A phenylalanine projects from a helix of the target, a helix-turn-helix protein from Bacillota, in a site otherwise rich in arginines and glutamines. The binder is an antibody Fv, with its heavy chain (HC) and light chain (LC) each numbered sequentially. All structures and outcomes here are computed rather than measured, and real binding may differ.

Target sequence: MAYYPRLRDMREDHDLTQQKLAEYLGMPQPQYFRYEQGLRDIPTDILIQLAKLYNTTTDYLLGLTDDPVIPKRPRGASRTPPPTNTRLYK

Starting Fv: VH: QVQLVQSGAEVKKPGSSVKVSCKASGYTSNRYVIHWVRQAPGQGLEWMGIISMKIGDKYYNQRFKGRVTITADESTSTAYMELSSLRSEDTAVYYCAREYIELPAMQYWGQGTLVTVSS VL: DIVMTQTPLSLSVTPGQPASISCRSSQSLLEDDGDTWLHWYLQKPGQSPQLLIYKVSNRASGVPDRFSGSGSGTDFTLKISRVEAEDVGVYYCMQDLYSVATFGQGTKLEIK

Predicted starting complex, target first:
């Protein structure tokens, strides 16, 4: 479906083969191969595991930002309540 | 129209190697994968491996462990399958097949290449 | 490897009559509540295989609507509502879920 070239780039930047990464993720290499080639949609939980492994964000891996750095919550900041979005409940 | 054209039939002796080519032609994107599938005479289909044409990433059926090598030349739109240490049971028709991102299955198939291994 | 078992292995059908081919996998072909990775191919006499159905029930381009696929989990069926002479050949189910892709043994369809 969609091709995310940063999945390959980050794997190679960490000197990992597809076989080694697939073993880390607990899946056969052919399964990971298909996700990296864009032949199948990568599951969200696998994408999160990759972001953690590479110490980056899912947005970076998906190409939604060029900033690989994980944002930090400012110390002592109060949380803003979630906005109400009535479009989701119609 | 996408066509996959394979190299011609081959007769080989046991212990030798064979290299089969598969050329994609027609108006095509470069983002596709090539599968290799074989069929022994009177038998069913056996999947051998896959390669990404642009990227060169690949994986193999472990039943061929160390005997199969799949390569690609993106500039000529040609994939290759090499099978080494041939045995008589490797006598088969060898097919290439294309999988493209918009239809995740082997939609286009080559004509097949008969490889005969005889002593 | 996931074993794919087809029944029957041979089928002889009068033209115009229905045909049904069963495929059973040794484990579920469902990917984490997503797609089910089961496909059907036809190999007509003297030809390369051709895709009929992908992901259980999706007809490939140019495949007549007399062909239909169904099933879930480990049990799948290909049906031909009205068999025609051009339908002769060997039908294969195939899975490519997670590991090495595997085919069923094939079901030979003949006209009676």
């Amino acid at each position: 479906m969609a091709y995310y070239p940063r999945l390959r780039d980050m794997r190679e930047d960490h000197d990992l083969t597809q076989q080694k990464l697939a073993e880390y993720l607990g899946m056969p290499q052919p399964q990971y191969f298909r996700y990296e080639q864009g032949l199948r949609d990568i599951p969200t939980d696998i994408l999160i595991q990759l972001a953690k492994l590479y110490n980056t964000t899912t947005d970076y891996l998906l190409g939604l930002t060029d900033d690989p750095v994980i944002p930090k919550r400012p110390r002592g900041a109060s949380r803003t309540p979630p906005p109400t979005n009535t479009r989701l409940y119609k | 129209q996408v066509q996959l054209v394979q190299s011609g039939a081959e007769v080989k002796k046991p212990g030798s190697s064979v290299k089969v080519s598969c050329k994609a032609s027609g108006y095509t994107s470069n983002r596709y994968v090539i599968h290799w599938v074989r069929q022994a005479p009177g038998q069913g289909l056996e999947w051998m491996g896959i390669i990404s044409m642009k990227i060169g990433d690949k994986y193999y059926n472990q039943r061929f462990k160390g005997r199969v090598t799949i390569t690609a030349d993106e500039s000529t739109s040609t994939a290759y399958m090499e099978l080494s240490s041939l045995r008589s049971e490797d006598t088969a028709v060898y097919y290439c097949a294309r999988e493209y991102i918009e239809l995740p299955a082997m939609q286009y198939w080559g004509q097949g290449t008969l490889v005969t291994v005889s002593s | 490897d996931i074993v794919m078992t087809q029944t029957p292995l041979s089928l002889s059908v009068t033209p115009g009559q229905p045909a049904s081919i069963s495929c059973r996998s040794s484990q579920s072909l469902l990917e984490d509540d997503g797609d089910t990775w089961l496909h059907w191919y036809l190999q007509k006499p003297g030809q390369s295989p051709q895709l009929l159905i992908y992901k259980v029930s999706n007809r490939a381009s140019g495949v007549p609507d007399r062909f239909s696929g169904s099933g879930s989990g480990t049990d799948f069926t290909l049906k031909i509502s009205r068999v025609e002479a051009e339908d002769v050949g060997v039908y294969y189910c195939m899975q490519d879920l997670y590991s090495v892709a595997t085919f069923g043994q094939g079901t030979k369809l003949e006209i009676k």

At the start, the HC covers target Phe33, Gln37 and Leu39, while the LC gathers around target Arg40. Each mutant is made from the running best, initially this Fv, and compared with it.

## Mutant 1: HC Val33→Phe

HC Val33, in CDR-H1, rests against target Phe33 and Leu39. With phenylalanine here, the Fv is predicted to bind more weakly. No reliable pose emerges, but the ring is probably too large for the space that valine fills.

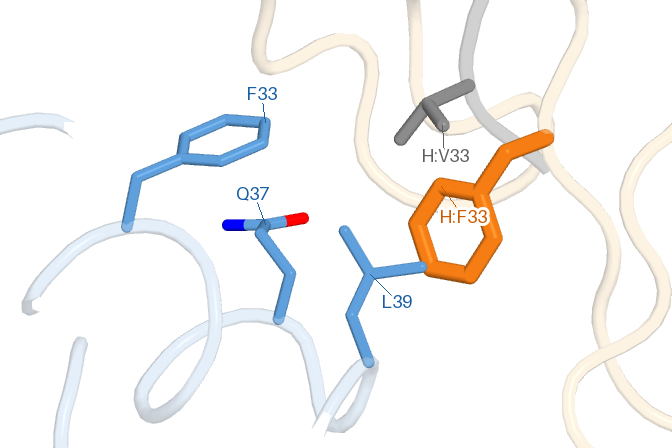
HC Val33→Phe, with the old side chain gray, the new one orange, and target Phe33, Gln37 and Leu39 blue. Each close-up shows one of several predicted models, with close polar atoms joined by dashes; only those that persist from model to model count as bonds in the text.

## Mutant 2: HC Ile55→Thr/HC Ile101→Pro/LC Asp33→Glu

HC Ile55 in CDR-H2 touches target Tyr3 and Arg8, HC Ile101 in CDR-H3 touches target Met1 and Gly38, and LC Asp33 in CDR-L1 has no stable partner. The calculation strongly favors this mutant, which becomes the running best.

Threonine keeps the contact with target Arg8 and adds a hydrogen bond to Gln37. Proline lies against target Leu39, and glutamate reaches Pro43, close to the like charge of Asp45. The new hydrogen bond and a stiffer CDR-H3 may both help, but this comparison cannot separate the swaps.

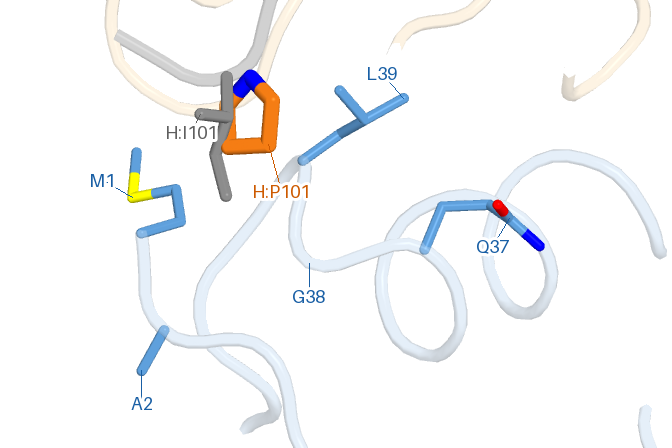
HC Ile101→Pro beside target Met1, Gly38 and Leu39.

## Mutant 3: LC Asp35→Val

LC Asp35, in CDR-L1, only grazes target Met1. Predicted binding is essentially unchanged, and the swap is not kept. Valine finds no lasting partner, although LC Tyr98 gains contact with target Pro28. The position seems peripheral in this pose.

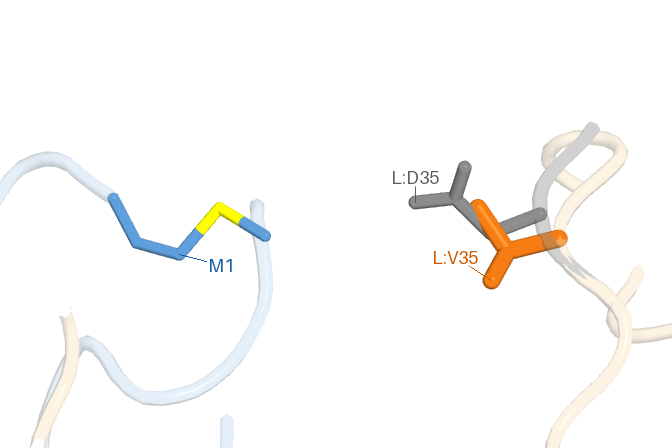
LC Asp35→Val near target Met1.

## Mutant 4: HC Val33→Tyr/Asp57→Ser/Tyr59→Trp

HC Val33 touches target Phe33 and Leu39. In CDR-H2, HC Asp57 forms a salt bridge with target Arg8 and hydrogen bonds with Gln18 and Gln37, while HC Tyr59 covers target Gln29 and Pro30. Together the swaps are predicted to destabilize the complex severely. The mutant cannot be placed with confidence; crowding by larger rings and loss of the charge are both plausible causes.

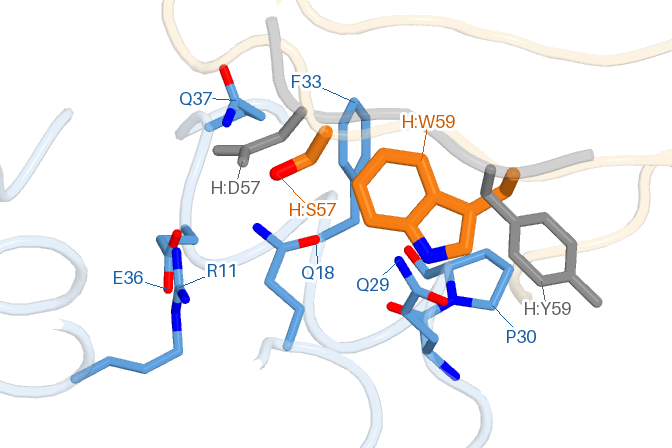
HC Asp57→Ser/Tyr59→Trp, overlaid on the earlier pose, with target Gln18, Gln29, Pro30 and Phe33.

## Mutant 5: LC Tyr98→Val

LC Tyr98, in CDR-L3, lies against target Gln31, and their backbones share a hydrogen bond. The swap is disfavored by the calculation. Valine still touches that glutamine but loses the hydrogen bond, perhaps because its β-branched side chain alters the local backbone.

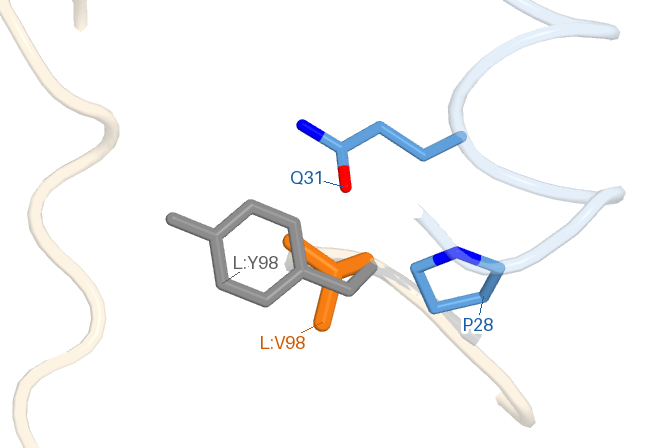
LC Tyr98→Val beside target Pro28 and Gln31.

## Mutant 6: LC Glu33→Asp

LC Glu33 touches target Pro43 near Asp45. Restoring aspartate makes no appreciable difference to the calculation, so glutamate stays. The shorter side chain loses its contact at no evident cost, which suggests that the gain in mutant 2 comes from one or both HC swaps.

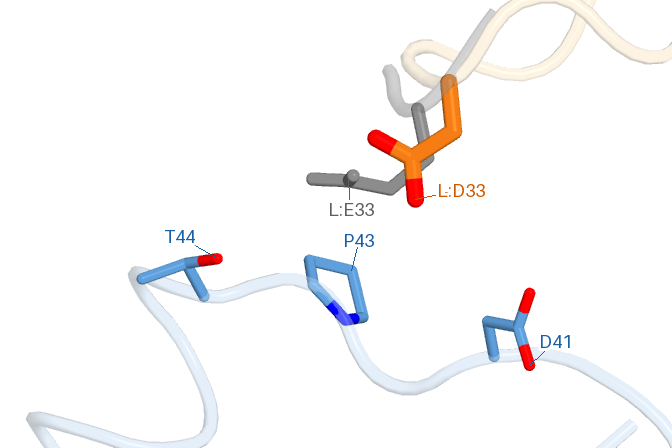
LC Glu33→Asp near target Asp41, Pro43 and Thr44.

## Mutant 7: LC Asp96→Arg

LC Asp96, in CDR-L3, holds target Arg40 through a salt bridge and a backbone hydrogen bond. This mutant is predicted to bind far more weakly. Its pose is uncertain, but reversing the charge presumably turns attraction into repulsion.

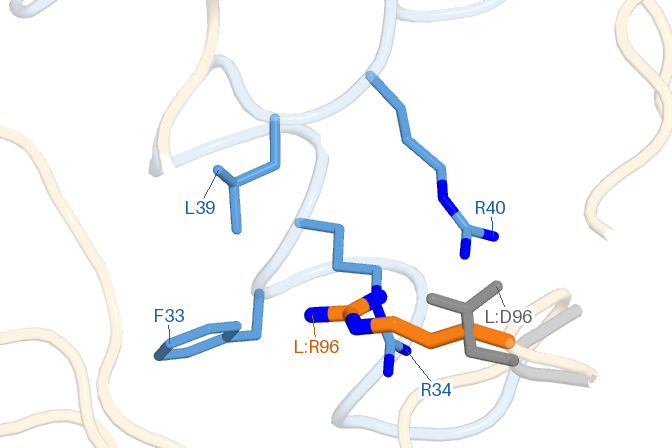
LC Asp96→Arg, overlaid on the earlier pose, with target Arg34 and Arg40.

## Mutant 8: HC Ile50→Leu

HC Ile50, in CDR-H2, presses against target Phe33. Leucine is strongly disfavored by the calculation, and no dependable pose is available to show why. Because the two residues are isomers, the fit against the ring may depend on where the side chain branches.

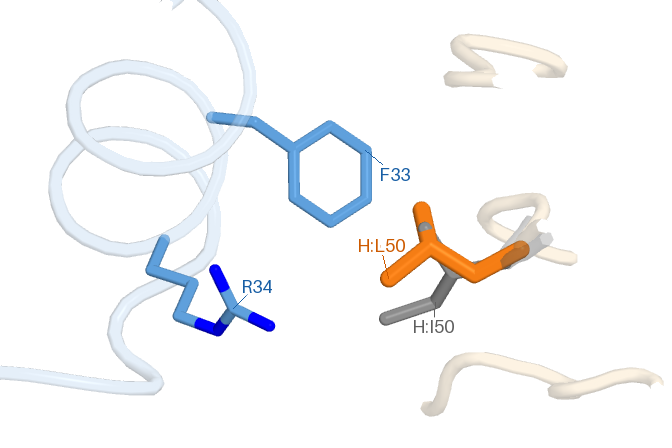
HC Ile50→Leu beside target Phe33 and Arg34.

## Mutant 9: HC Tyr100→Asp

HC Tyr100, in CDR-H3, makes only glancing contact with target Leu39. The mutant is predicted to bind more tightly and becomes the running best. Aspartate touches the leucine just as lightly, and LC Glu33 leaves target Pro43, so the contacts do not explain the gain. Shedding a bulky ring may let the loop settle.

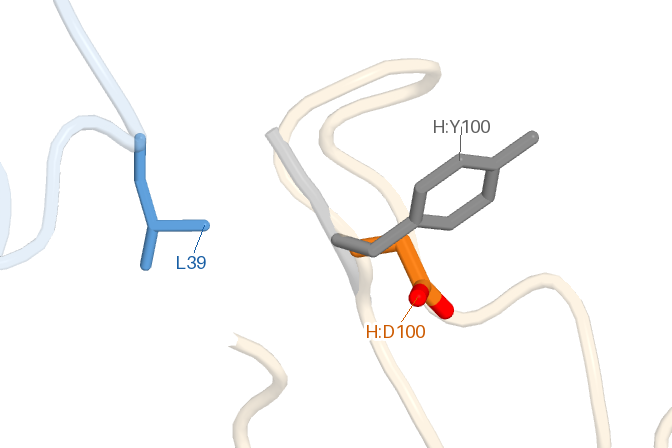
HC Tyr100→Asp near target Leu39.

## Mutant 10: LC Glu31→Asp

LC Glu31, in CDR-L1, forms a hydrogen bond with target Tyr35. The predicted stability of the complex holds level, and glutamate is retained. Aspartate loses the bond while LC Glu33 returns to target Pro43; either the bond is worth little or the changes offset each other.

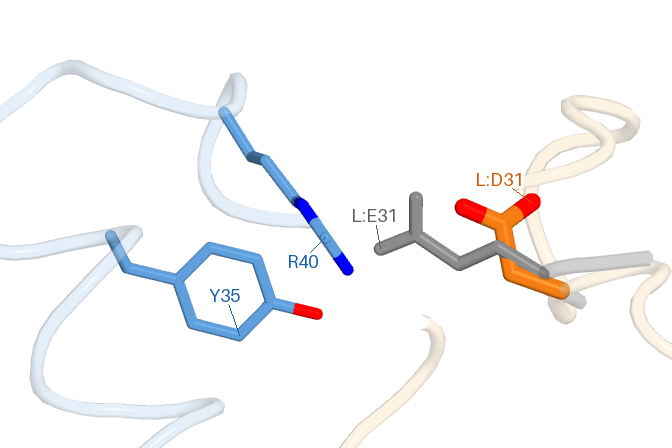
LC Glu31→Asp near target Tyr35 and Arg40.

## Mutant 11: HC Ile50→Leu

HC Ile50 still meets target Phe33, now in an Fv carrying HC Asp100. Here the swap is predicted to destabilize the complex, though less severely than before. Leucine reaches the ring, but HC Asp57 loses its salt bridge to target Arg11. Different branching may disturb the rest of CDR-H2.

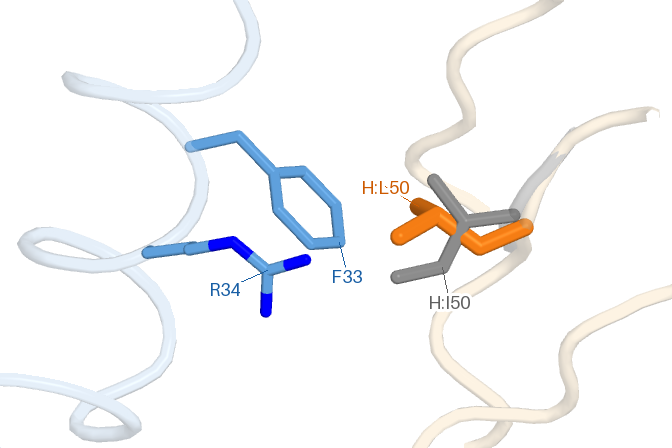
HC Ile50→Leu with target Phe33 and Arg34.

## Mutant 12: HC Asp57→Asn/HC Pro101→Gly/LC Asp96→Glu

HC Asp57 pairs with target Arg8 and Arg11, HC Pro101 touches target Leu39, and LC Asp96 pairs with target Arg40. Much weaker binding is predicted, with no trustworthy pose. Asparagine removes a charge, glycine loosens a loop and glutamate lengthens a side chain; any of these could be responsible.

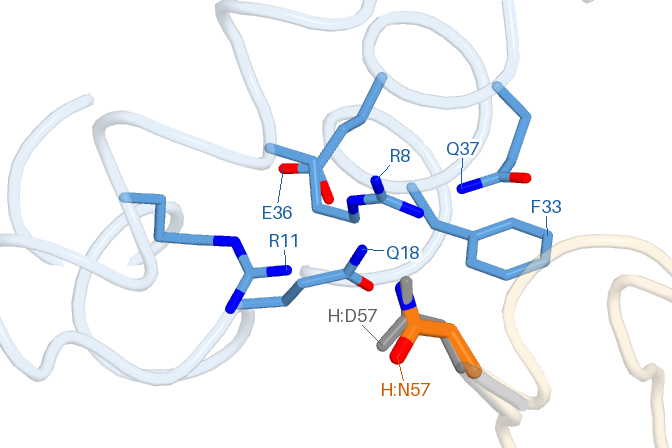
HC Asp57→Asn among target Arg8, Arg11, Gln18 and Gln37.

## Mutant 13: HC Lys54→Asp/HC Tyr59→Met/LC Leu97→Ile

HC Lys54 in CDR-H2 has no regular partner, HC Tyr59 covers target Gln29 and Pro30, and LC Leu97 in CDR-L3 makes a backbone hydrogen bond to target Arg40. The calculation disfavors the combination.

Aspartate brushes target Tyr3 and Gln37, methionine keeps the tyrosine's contacts and adds Phe33, and isoleucine preserves the backbone bond. LC Ser99 gains a backbone hydrogen bond to target Arg34, but HC Asp57 loses its bond to target Gln37. That loss may outweigh the additions, though no single swap can be blamed.

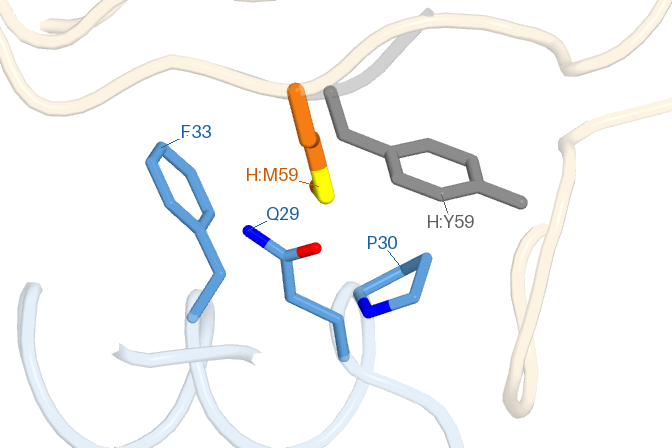
HC Tyr59→Met beside target Gln29, Pro30 and Phe33.

## Mutant 14: HC Asp100→Ala

HC Asp100 sits at the edge of target Leu39. The mutant is predicted to bind about equally well, so aspartate remains. Alanine makes the same faint contact, suggesting that mutant 9 benefits from losing tyrosine more than from gaining a charge.

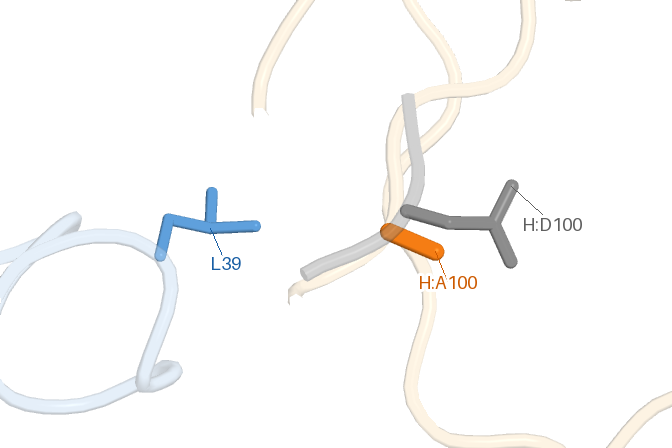
HC Asp100→Ala near target Leu39.

## Mutant 15: LC Val100→Pro

LC Val100, in CDR-L3, has no persistent contact with the target. Proline is predicted to stabilize the complex and is carried into the running best.

The proline has no target partner either, but the pose shifts. HC Arg31 gains hydrogen bonds to the backbone of target Met1 and Gly38, and HC Lys54 meets target Tyr3. HC Ser52 and Asp57 withdraw from target Phe33, and the aspartate also stops packing against Gln18. Proline probably acts indirectly, constraining its loop and reseating the Fv.

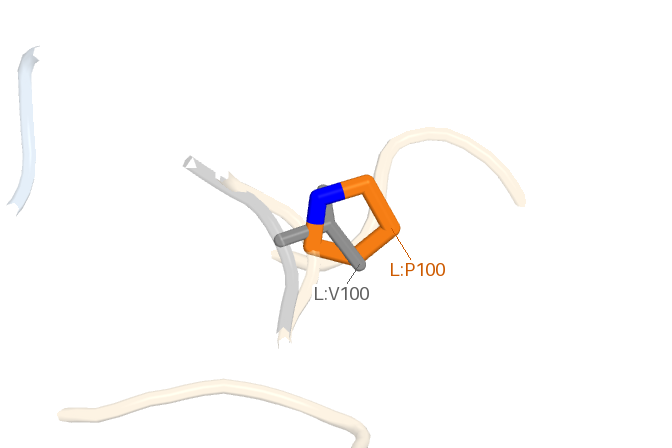
LC Val100→Pro, with the old binder overlaid on the new pose and no target residue close enough to draw.

## Mutant 16: HC Thr55→Phe/LC Glu31→Asp/LC Thr36→Ile

HC Thr55 touches target Arg8 and hydrogen-bonds to Gln37. In CDR-L1, LC Glu31 now forms a salt bridge with target Arg40, while LC Thr36 lacks a stable partner. The calculation is indifferent to these swaps, and none is kept.

Phenylalanine trades the bond to target Gln37 for contact with Tyr3 and a backbone hydrogen bond to Arg8. Aspartate maintains the salt bridge, and isoleucine stays unengaged. LC Glu33 gains contacts with target Tyr35 and Arg40, whereas HC Lys54 leaves target Tyr3 and HC Asp57 loses its bond to target Gln18. Gains and losses appear to cancel.

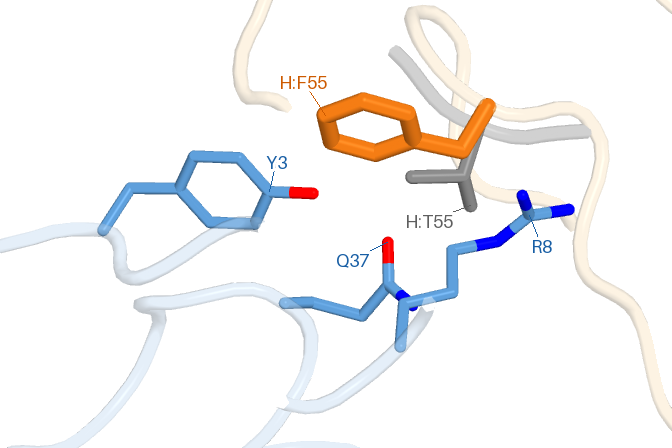
HC Thr55→Phe beside target Tyr3, Arg8 and Gln37.

## Mutant 17: HC Ser52→Thr/HC Asp57→Asn/LC Ser99→Tyr

HC Ser52 in CDR-H2 hydrogen-bonds to target Gln37, HC Asp57 pairs with target Arg8 and Arg11, and LC Ser99 in CDR-L3 touches target Pro30. A large destabilization is predicted, and the pose is left unresolved. Lost salt bridges could account for it, as could extra bulk at either serine position.

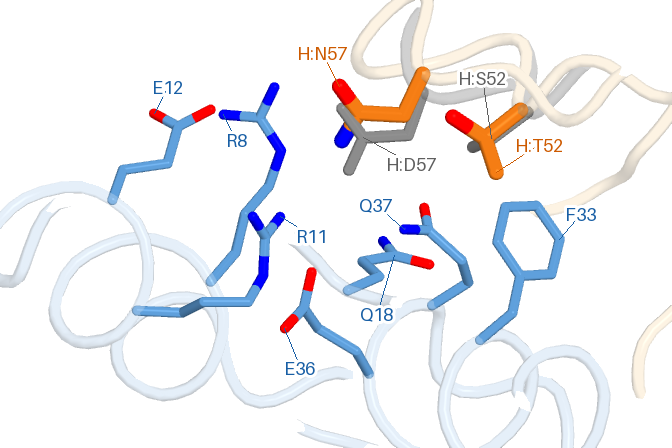
HC Ser52→Thr/Asp57→Asn, overlaid on the earlier pose, with target Arg8, Arg11 and Gln37.

## What the target wants

The overall best is mutant 15, predicted to bind far more tightly than the starting Fv. It carries HC Ile55→Thr/Tyr100→Asp/Ile101→Pro and LC Asp33→Glu/Val100→Pro.

Final Fv: VH: QVQLVQSGAEVKKPGSSVKVSCKASGYTSNRYVIHWVRQAPGQGLEWMGIISMKTGDKYYNQRFKGRVTITADESTSTAYMELSSLRSEDTAVYYCAREDPELPAMQYWGQGTLVTVSS VL: DIVMTQTPLSLSVTPGQPASISCRSSQSLLEDEGDTWLHWYLQKPGQSPQLLIYKVSNRASGVPDRFSGSGSGTDFTLKISRVEAEDVGVYYCMQDLYSPATFGQGTKLEIK

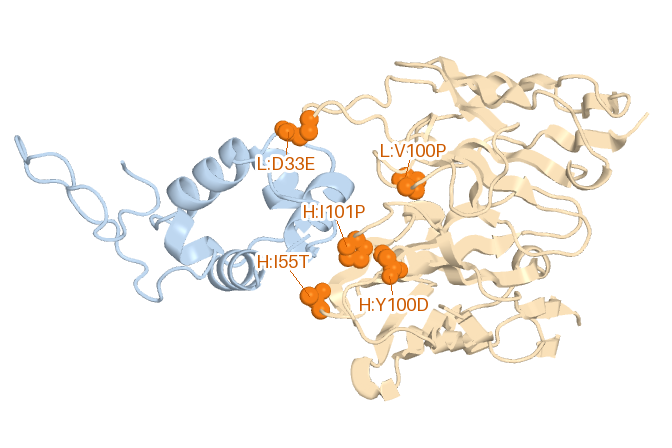
The whole final complex, with the target pale blue, the binder pale orange and side chains that differ from the start as orange spheres.

The predictions favor compact, β-branched side chains against target Phe33, namely HC Val33 and Ile50, with HC Tyr59 alongside. Around this hydrophobic center, they favor acids facing the target's arginines. In the confidently modelled final pose, HC Asp57 pairs with target Arg8 and Arg11, HC Glu99 and LC Asp96 with target Arg34, and LC Glu31 and Asp35 with target Arg40. HC Ser52 and Thr55 give target Gln37 small polar partners.

Loop shape also appears to count. The calculation prefers proline at LC 100, a small residue at HC 100 and tyrosine over valine at LC 98, while HC Thr55 and Pro101 are supported only jointly. It argues against an aromatic ring at HC 33, leucine at HC 50 and arginine at LC 96. Every mutant lacking HC Asp57 is also strongly disfavored, although each carries other swaps.